User: My target is the BEACH-type PH domain of human neurobeachin-like protein 2: EQREKLVLSAECQLVTVVAVVPGLLEVTTQNVYFYDGSTERVETEEGIGYDFRRPLAQLREVHLRRFNLRRSALELFFIDQANYFLNFPCKVGTTPVSSPSQTPRPQPGPIPPHTQVRNQVYSWLL

My starting binder is this nanobody: EVQLLESGGGEVQPGGSLRLSCAASGFSQRIRWESWYRQAPGKQREWVSTINPTGGKTYAESVKGRFTISRDNAKNTLYLQMSSLRAEDTAVYYCAKGPGPFGPINAGQIEYWGQGTLVTVKP

In silico complex, binder last:
């Protein structure tokens, strides 16, 4: 069985129509995860806050966006028309696995979706 | 082999406290969401609480303010601290782990279940 590997861990805000939800984004070789870090729980139909998991295979597009007049956000679009607006207000990275041997290198050819998200977020945090 | 082993159940008087534990072993991959469920005699299994990897916690309305979920990453153990126990809390309590967020709706996607530990609150 192929092991899922962590690609990116970064603090961010999930921006919804009703709330700006602080949390942690994890992107792995297989999935995008968001963990709701709110101190005040927001009731949802699922009863679990704003946590989500989405397979990377379903990720279609990543768009750069503005939030509060800053180019600090990504919008992720998935095959079922779902979208997630993620703002990264902190410039300094919070990636616990960063090391010189894990620094991104130029890659020839097409870039996998998880690498594309990682590169965009790292460009803002570094 | 994957194992989830609950412990800490027992008999308690109303208003009393118990701490349930769920020790995990044999996992080859990180399992991100961890939950407690319970099943009272003659009733369907119901969701009690979930914790996410950053420590974010959610609770069923019937237990809010009385139960606290937590985990000890060093011991690979999930806990449920129960206080102000009532007769209606009598049930078999199960720990559960799975790859996505769980609550009252998505229990069918739980990948691993423990065998349960009985909590009896005496009348």
């Amino acid at each position: 069985e192929q092991r899922e590997k962590l690609v990116l861990s970064a603090e961010c805000q999930l921006v919804t129509v009703v709330a700006v939800v602080p949390g942690l984004l994890e992107v792995t070789t297989q999935n995008v995860y968001f963990y709701d870090g709110s101190t005040e729980r927001v009731e949802t139909e699922e009863g679990i806050g704003y946590d989500f998991r989405r397979p990377l295979a379903q990720l279609r597009e990543v768009h750069l966006r503005r939030f509060n007049l800053r180019r600090s956000a990504l919008e992720l679009f998935f095959i079922d028309q779902a979208n997630y607006f993620l703002n990264f207000p902190c410039k300094v990275g919070t990636t616990p696995v960063s090391s010189p041997s894990q620094t991104p290198r130029p890659q020839p050819g097409p870039i996998p979706p998880h690498t594309q998200v990682r590169n965009q977020v790292y460009s803002w945090l570094l | 082999e994957v194992q989830l082993l609950e412990s800490g159940g027992g008999e308690v008087q109303p208003g009393g406290s118990l701490r349930l534990s769920c020790a995990a072993s044999g996992f080859s991959q990180r399992i991100r969401w961890e939950s407690w469920y319970r099943q009272a005699p003659g009733k369907q299994r119901e969701w009690v609480s979930t914790i996410n990897p950053t420590g974010g916690k959610t609770y069923a309305e019937s237990v809010k303010g009385r139960f606290t979920i937590s985990r000890d990453n060093a011991k690979n153990t999930l806990y449920l601290q129960m206080s102000s126990l009532r007769a209606e809390d009598t049930a078999v309590y199960y720990c559960a782990k799975g790859p996505g967020p769980f609550g009252p709706i998505n229990a069918g996607q739980i990948e691993y279940w423990g065998q349960g530990t009985l909590v009896t609150v005496k009348p």

How does it sit?

Expert: In CDR1, binder Arg32 forms salt bridges with target Glu4 and Glu26, and both packs against and hydrogen-bonds to target Tyr33 and Tyr35. Binder Trp33 leans on the same tyrosines. CDR2 lies around target Tyr35 and Asp51, while CDR3 reaches target Glu46, Ile48 and Arg53. Numbering is sequential along each chain, not by an antibody scheme. All structures and outcomes here are computed, and none comes from an assay.

User: In the binder, Pro53 rests on target Tyr35, and Pro101 on target Ile48 and Asp51. True or false: Pro53 to Val with Pro101 to Gly would boost affinity.

Expert: False; predicted affinity goes down. Val53 keeps its contact, but Gly101 has no steady partner. The pose shifts and two CDR1 salt bridges disappear, which may explain the loss.

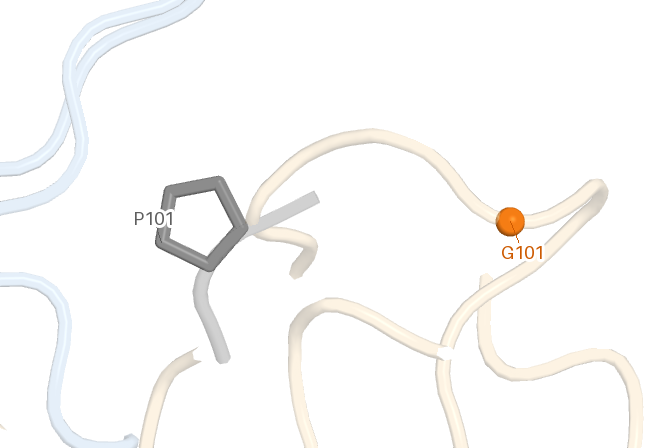
Pro101 to Gly, with the old binder overlaid on the new pose; close-ups show old side chains gray, new ones orange and any target residues blue. The close-ups each come from a single predicted structure, whose polar contacts are dashed; a bond that most other predictions lack is treated as absent in the text.

User: Binder Thr58 touches target Ile48. Before I order Thr58 to Glu with Pro101 to Gly, does the pair hurt binding?

Expert: No, it is predicted to help, and this variant becomes the baseline for further replacements. In a shifted pose, Glu58 keeps target Ile48 and adds a salt bridge to target Arg41, while Gly101 only grazes target Asp51. The charge pairing plausibly helps, though neither replacement is tested alone.

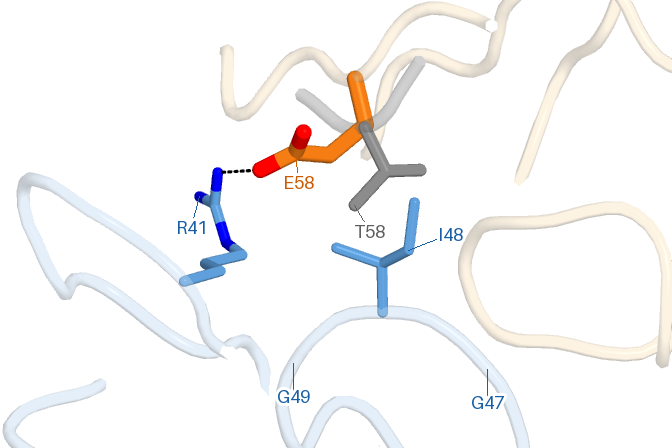
Thr58 to Glu, with target Arg41 and Ile48.

User: Binder Arg32 retains its starting contacts, and Asn52 touches target Tyr35 and hydrogen-bonds to target Asp51. If Arg32 to Tyr and Asn52 to Tyr were the only differences from the baseline, would binding stay the same?

Expert: No, it is expected to fall sharply. No reliable pose emerges. Lost charge pairing and added bulk are both possible causes.

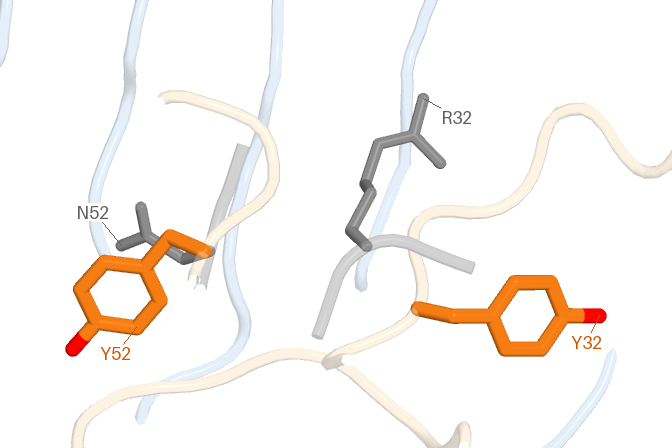
Arg32 to Tyr and Asn52 to Tyr, with the old binder overlaid on the new pose.

User: Are Arg32 to Leu and Glu58 to Thr, replacing two salt-bridging residues, tolerated without loss of affinity?

Expert: No, much of the predicted affinity is lost, and the binder's placement is uncertain. Neutral side chains cannot pair with the target's glutamates or its Arg41, probably loosening two anchors at once.

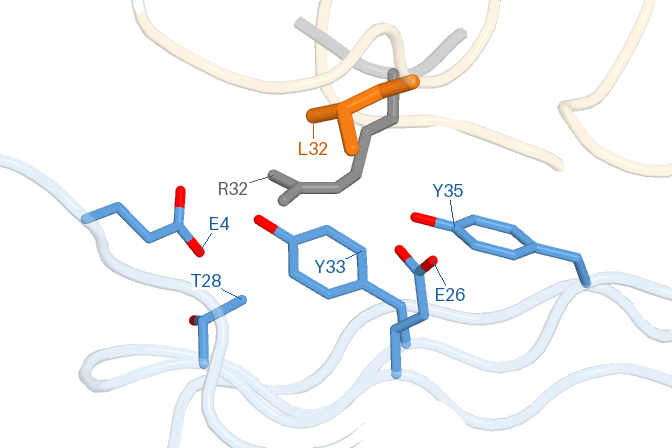
Arg32 to Leu, with target Glu4, Glu26, Tyr33 and Tyr35.

User: Binder Trp33 contacts target Tyr33, Tyr35, Phe52 and Arg53 and hydrogen-bonds to target Asp51; binder Asn106 has no steady partner. What do Trp33 to Lys and Asn106 to Arg do to affinity?

Expert: They lower it greatly in the prediction, leaving no dependable pose. A charged lysine may be a poor fit for this largely aromatic patch.

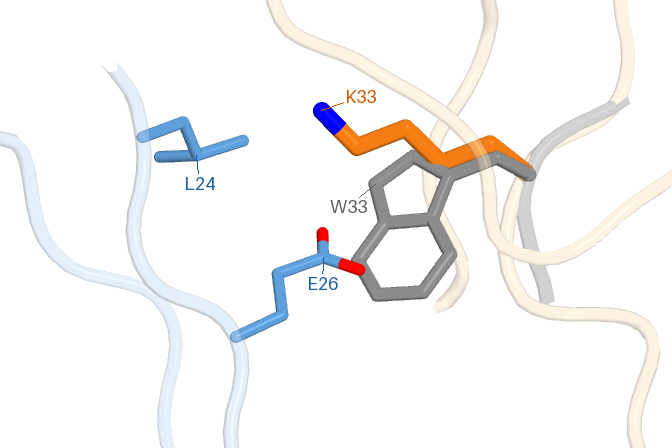
Trp33 to Lys, with the old binder overlaid on the new pose, and target Leu24 and Glu26.

User: Binder Pro99 grazes target Arg53. True or false: Pro99 to Lys, with Arg32 to Tyr at the target's glutamates, would boost affinity.

Expert: False; computed affinity drops. Lys99 lies against target Arg53, but Tyr32 holds nothing steadily. Losing the arginine's network probably costs something, as may bringing two positive charges together.

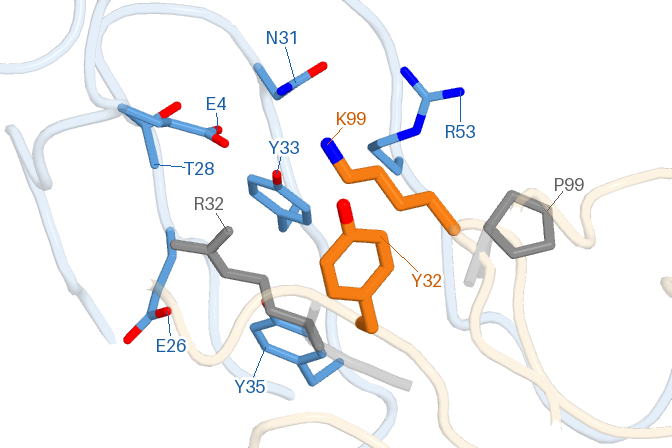
Arg32 to Tyr and Pro99 to Lys, with target Glu4, Glu26, Tyr33 and Arg53.

User: Binder Glu58 pairs with target Arg41, and Ile105 touches target Glu46. Before I order Glu58 to Trp with Ile105 to His, do they hurt?

Expert: Yes, modelled binding suffers. Trp58 spreads over target Arg41, Glu43, Ile48 and Asp51, and His105 meets target Glu45. Broader packing apparently fails to repay the lost salt bridge and other contacts.

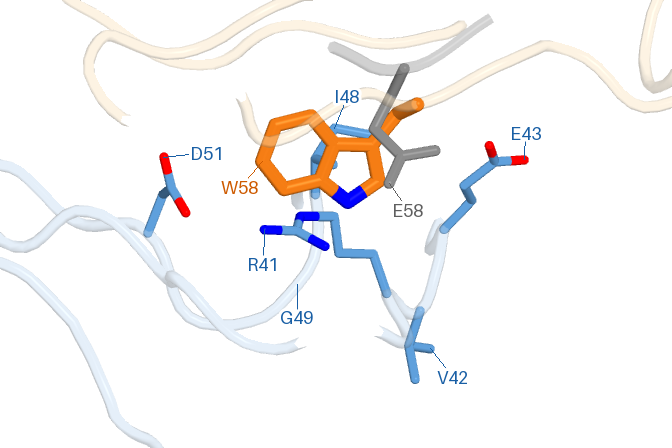
Glu58 to Trp, with target Arg41, Glu43, Ile48 and Asp51.

User: Binder Arg32 and Trp33 share the target's two tyrosines. With only Arg32 to Asn and Trp33 to Leu, would binding remain the same?

Expert: No, it is predicted to decrease steeply, with no trustworthy pose. Shortening both neighbors probably strips away too much charge pairing and packing.

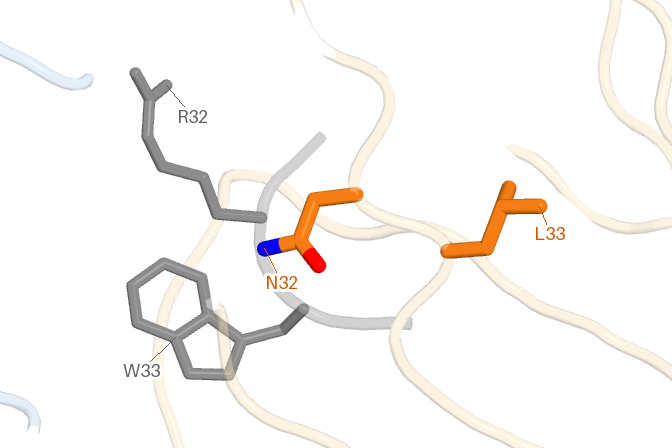
Arg32 to Asn and Trp33 to Leu, with the old binder overlaid on the new pose.

User: Binder Arg32 and Pro53 both touch target Tyr35. Are Arg32 to Val and Pro53 to Trp tolerated?

Expert: No, predicted affinity falls heavily and the pose is unresolved. Valine cannot form arginine's salt bridges, and tryptophan may crowd the space that proline fills.

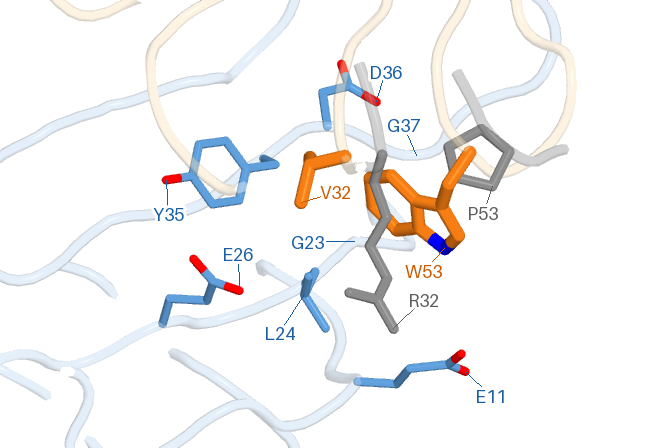
Arg32 to Val and Pro53 to Trp, with the old binder overlaid on the new pose, and target Leu24, Glu26 and Tyr35.

User: What do Arg32 to Trp and Glu58 to Ala, both at salt-bridging positions, do to affinity?

Expert: They lower predicted affinity. Trp32 only brushes target Glu4 and the tyrosines, while Ala58 keeps target Ile48 but loses target Arg41. Binder Arg30 picks up the bridges to target Glu4 and Glu26, seemingly without compensating fully.

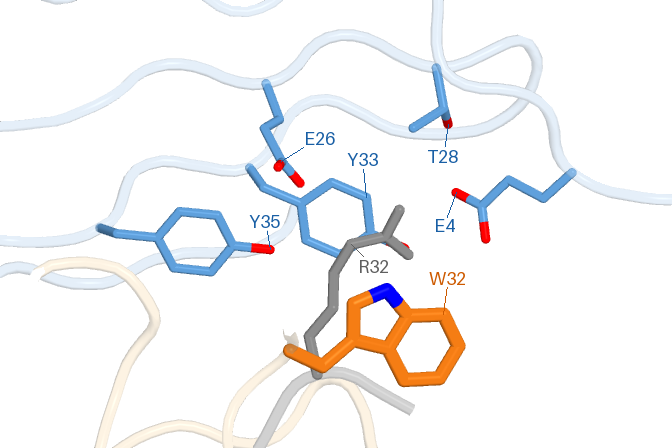
Arg32 to Trp, with target Glu4, Glu26, Tyr33 and Tyr35.

User: Binder Gln29 touches target Glu4 and hydrogen-bonds to the target's Gln30 and Gln2 backbone; binder Gln109 has no stable contact. True or false: Gln29 to Phe with Gln109 to Glu would boost affinity.

Expert: False; predicted affinity plunges, and no convincing pose appears. Phenylalanine's ring cannot make glutamine's hydrogen bonds, which may matter, though the added charge could contribute too.

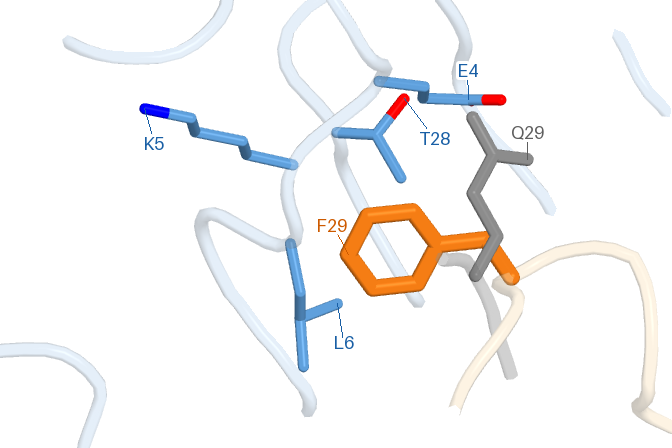
Gln29 to Phe, with the old binder overlaid on the new pose, and target Glu4, Lys5 and Leu6.

User: Binder Gly101 skims target Asp51. Before I order Gly101 to His, with Gln29 to Lys at that hydrogen-bonding position, do they hurt?

Expert: Yes, computed binding suffers badly. Without a reliable pose, disrupted hydrogen bonds and a less flexible CDR3 are only guesses.

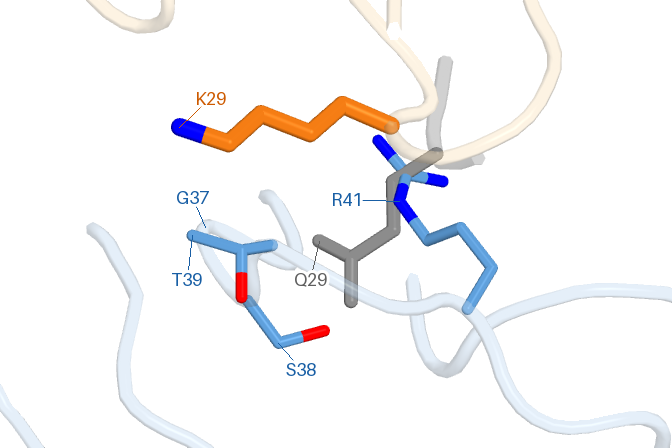
Gln29 to Lys, with the old binder overlaid on the new pose, and target Gly37, Ser38 and Arg41.

User: Binder Gln29 and Arg32 both reach target Glu4. With only Gln29 to Asn and Arg32 to Asn, would binding hold steady?

Expert: No, a large decrease is predicted, with no settled placement. Asparagine is polar, but probably lacks the reach and charge that these contacts need.

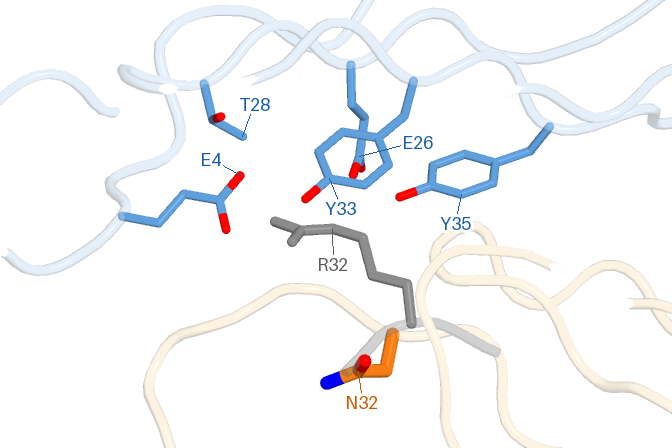
Arg32 to Asn, with target Glu4, Glu26, Tyr33 and Tyr35.

User: Binder Asn52 and Pro53 lie against target Tyr35. Are Asn52 to Tyr and Pro53 to Ser tolerated?

Expert: No, modelled affinity drops sharply and the pose is uncertain. Tyrosine may disrupt the hydrogen bond to target Asp51, while serine may loosen the loop.

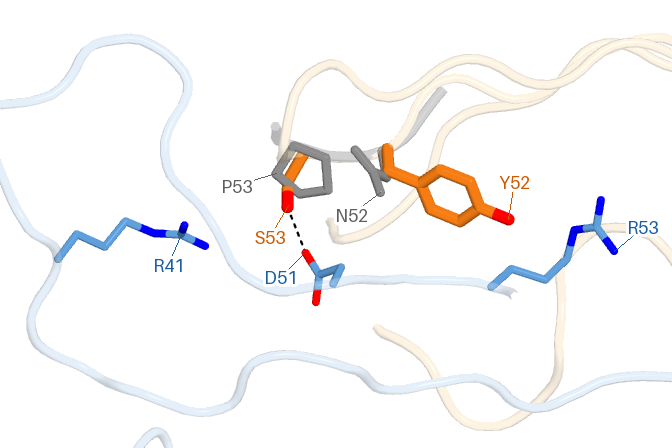
Asn52 to Tyr and Pro53 to Ser, with the old binder overlaid on the new pose, and target Arg41, Asp51 and Arg53.

User: Binder Trp33 covers the aromatic patch, and Ile105 touches target Glu46. What do Trp33 to Ile and Ile105 to Asn do?

Expert: They raise predicted affinity, and both enter the baseline. Ile33 packs against target Tyr35 and Asp51, while Asn105 has no steady partner. The pose shifts: binder Arg32 loses its bridge to target Glu4, but the backbone of binder Phe27 hydrogen-bonds to target Arg3, and those of binder Ser28 and Arg30 to target Glu4. A smaller hydrophobic residue may let CDR1 settle differently, though the two replacements cannot be separated.

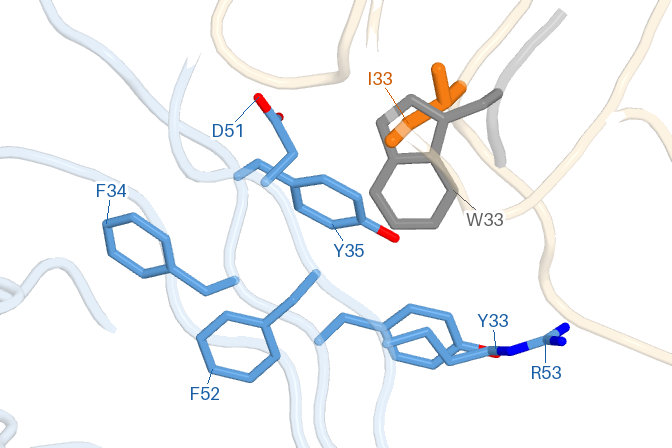
Trp33 to Ile, with target Tyr33, Tyr35 and Asp51.

User: Binder Gln29 now just brushes target Glu4, Gln30 and Arg53, and binder Pro99 rests on that arginine. True or false: Gln29 to Phe with Pro99 to Lys would boost affinity.

Expert: False; expected affinity declines. Phe29 takes up target Arg53, and Lys99 only grazes target Ile48. The binder shifts and loses the backbone bonds from its Phe27 and Ser28, a likely cost.

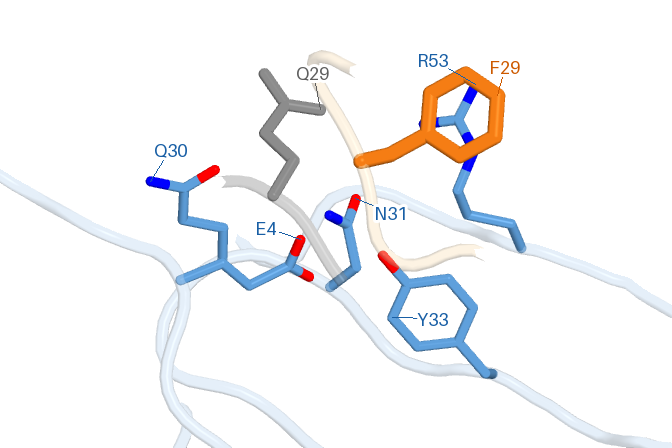
Gln29 to Phe, with target Glu4, Gln30 and Arg53.

User: Binder Asn52 hydrogen-bonds to the target's Asp51 and Asp36 backbone, and binder Lys57 skims target Arg41. Before I order Asn52 to Tyr with Lys57 to Gly, do they hurt?

Expert: Yes, predicted binding suffers severely, without a credible pose. All three variants carrying Tyr52 behave this way, suggesting that this position suits a small polar side chain.

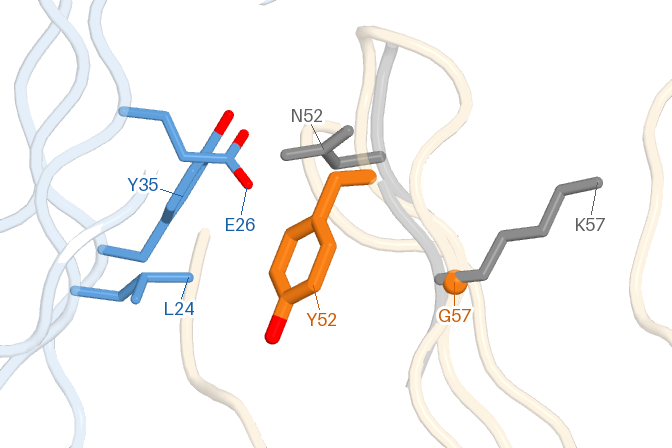
Asn52 to Tyr and Lys57 to Gly, with the old binder overlaid on the new pose, and target Leu24, Glu26 and Tyr35.

User: Target Arg53 touches binder Pro99 and forms a salt bridge with binder Glu111. With only Pro99 to Tyr and Glu111 to Leu, would binding remain the same?

Expert: No, it is predicted to increase slightly, making this the baseline. Tyr99 packs against target Tyr33 and Arg53, while Leu111 has no lasting contact. The ring's added packing may just outweigh the lost salt bridge.

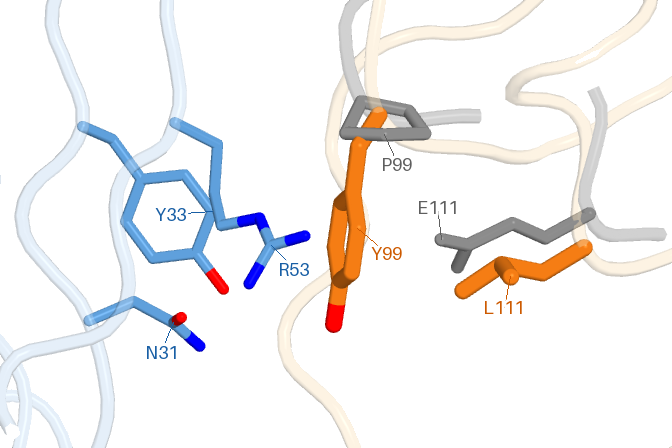
Pro99 to Tyr and Glu111 to Leu, with target Asn31, Tyr33 and Arg53.

User: Binder Ser28 bonds backbone to backbone with target Glu4. Is Ser28 to His tolerated alongside Tyr99 to Gln, which replaces that ring?

Expert: No, computed affinity falls greatly. His28 rests on target Arg3 in place of the backbone bond. Gln99 still touches target Tyr33 and Arg53, even hydrogen-bonding to both, but binder Glu58 loses its salt bridge. These losses may contribute, though the contacts do not fully explain so large a drop.

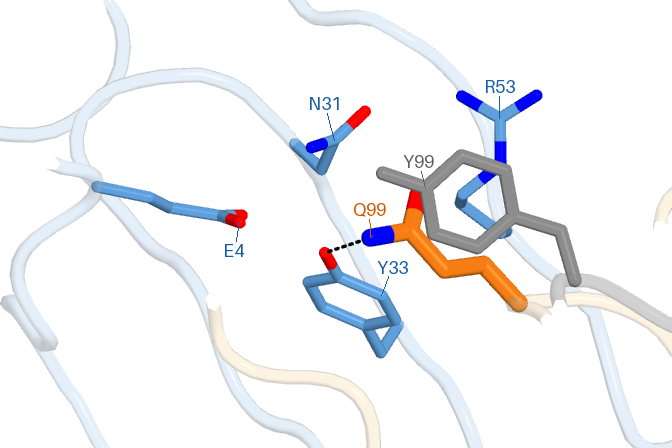
Tyr99 to Gln, with target Tyr33 and Arg53.

User: Which design comes out best overall?

Expert: The one carrying Trp33 to Ile, Thr58 to Glu, Pro99 to Tyr, Pro101 to Gly, Ile105 to Asn and Glu111 to Leu. It is predicted to bind far better than the start, with a confidently modelled interface.

Its sequence is: EVQLLESGGGEVQPGGSLRLSCAASGFSQRIRIESWYRQAPGKQREWVSTINPTGGKEYAESVKGRFTISRDNAKNTLYLQMSSLRAEDTAVYYCAKGYGGFGPNNAGQILYWGQGTLVTVKP

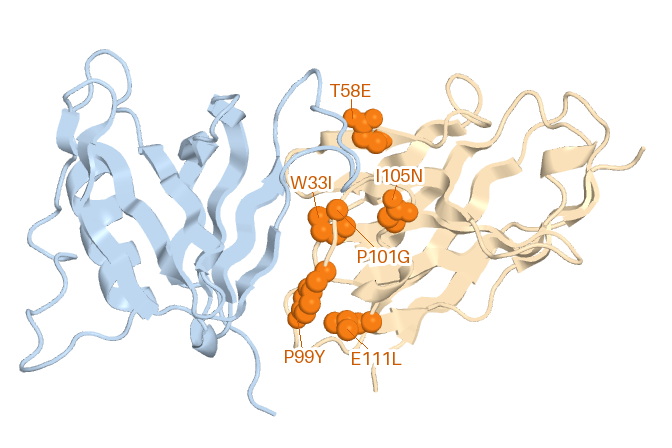
The final complex, with the target pale blue, the binder pale orange and side chains that differ from the start as orange spheres.

User: What does this target want from a binder?

Expert: The predictions favor complementary charges around a packed aromatic center. Binder Arg30 and Arg32 pair with target Glu26, and binder Glu58 with target Arg41. Target Tyr35 takes compact side chains, namely binder Ile33, Asn52, Pro53 and Thr54, with the asparagine also hydrogen-bonding to the target's Asp51 and Asp36 backbone. Rings suit CDR3, where binder Tyr99 covers target Tyr33 and Arg53, and binder Phe102 covers target Arg41, Ile48 and Asp51. Backbone bonds join binder Ser28 to target Glu4 and binder Phe102 to target Ile48.

Because the replacements come in pairs, lessons about single positions remain inferences. Still, the predictions disfavor every variant that replaces binder Gln29, Arg32, Pro53 or Glu58, or that puts tyrosine at 52 or lysine at 99. They favor keeping the salt bridges to target Glu26 and Arg41, and the CDR1 backbone bonds, over trading them for bulk.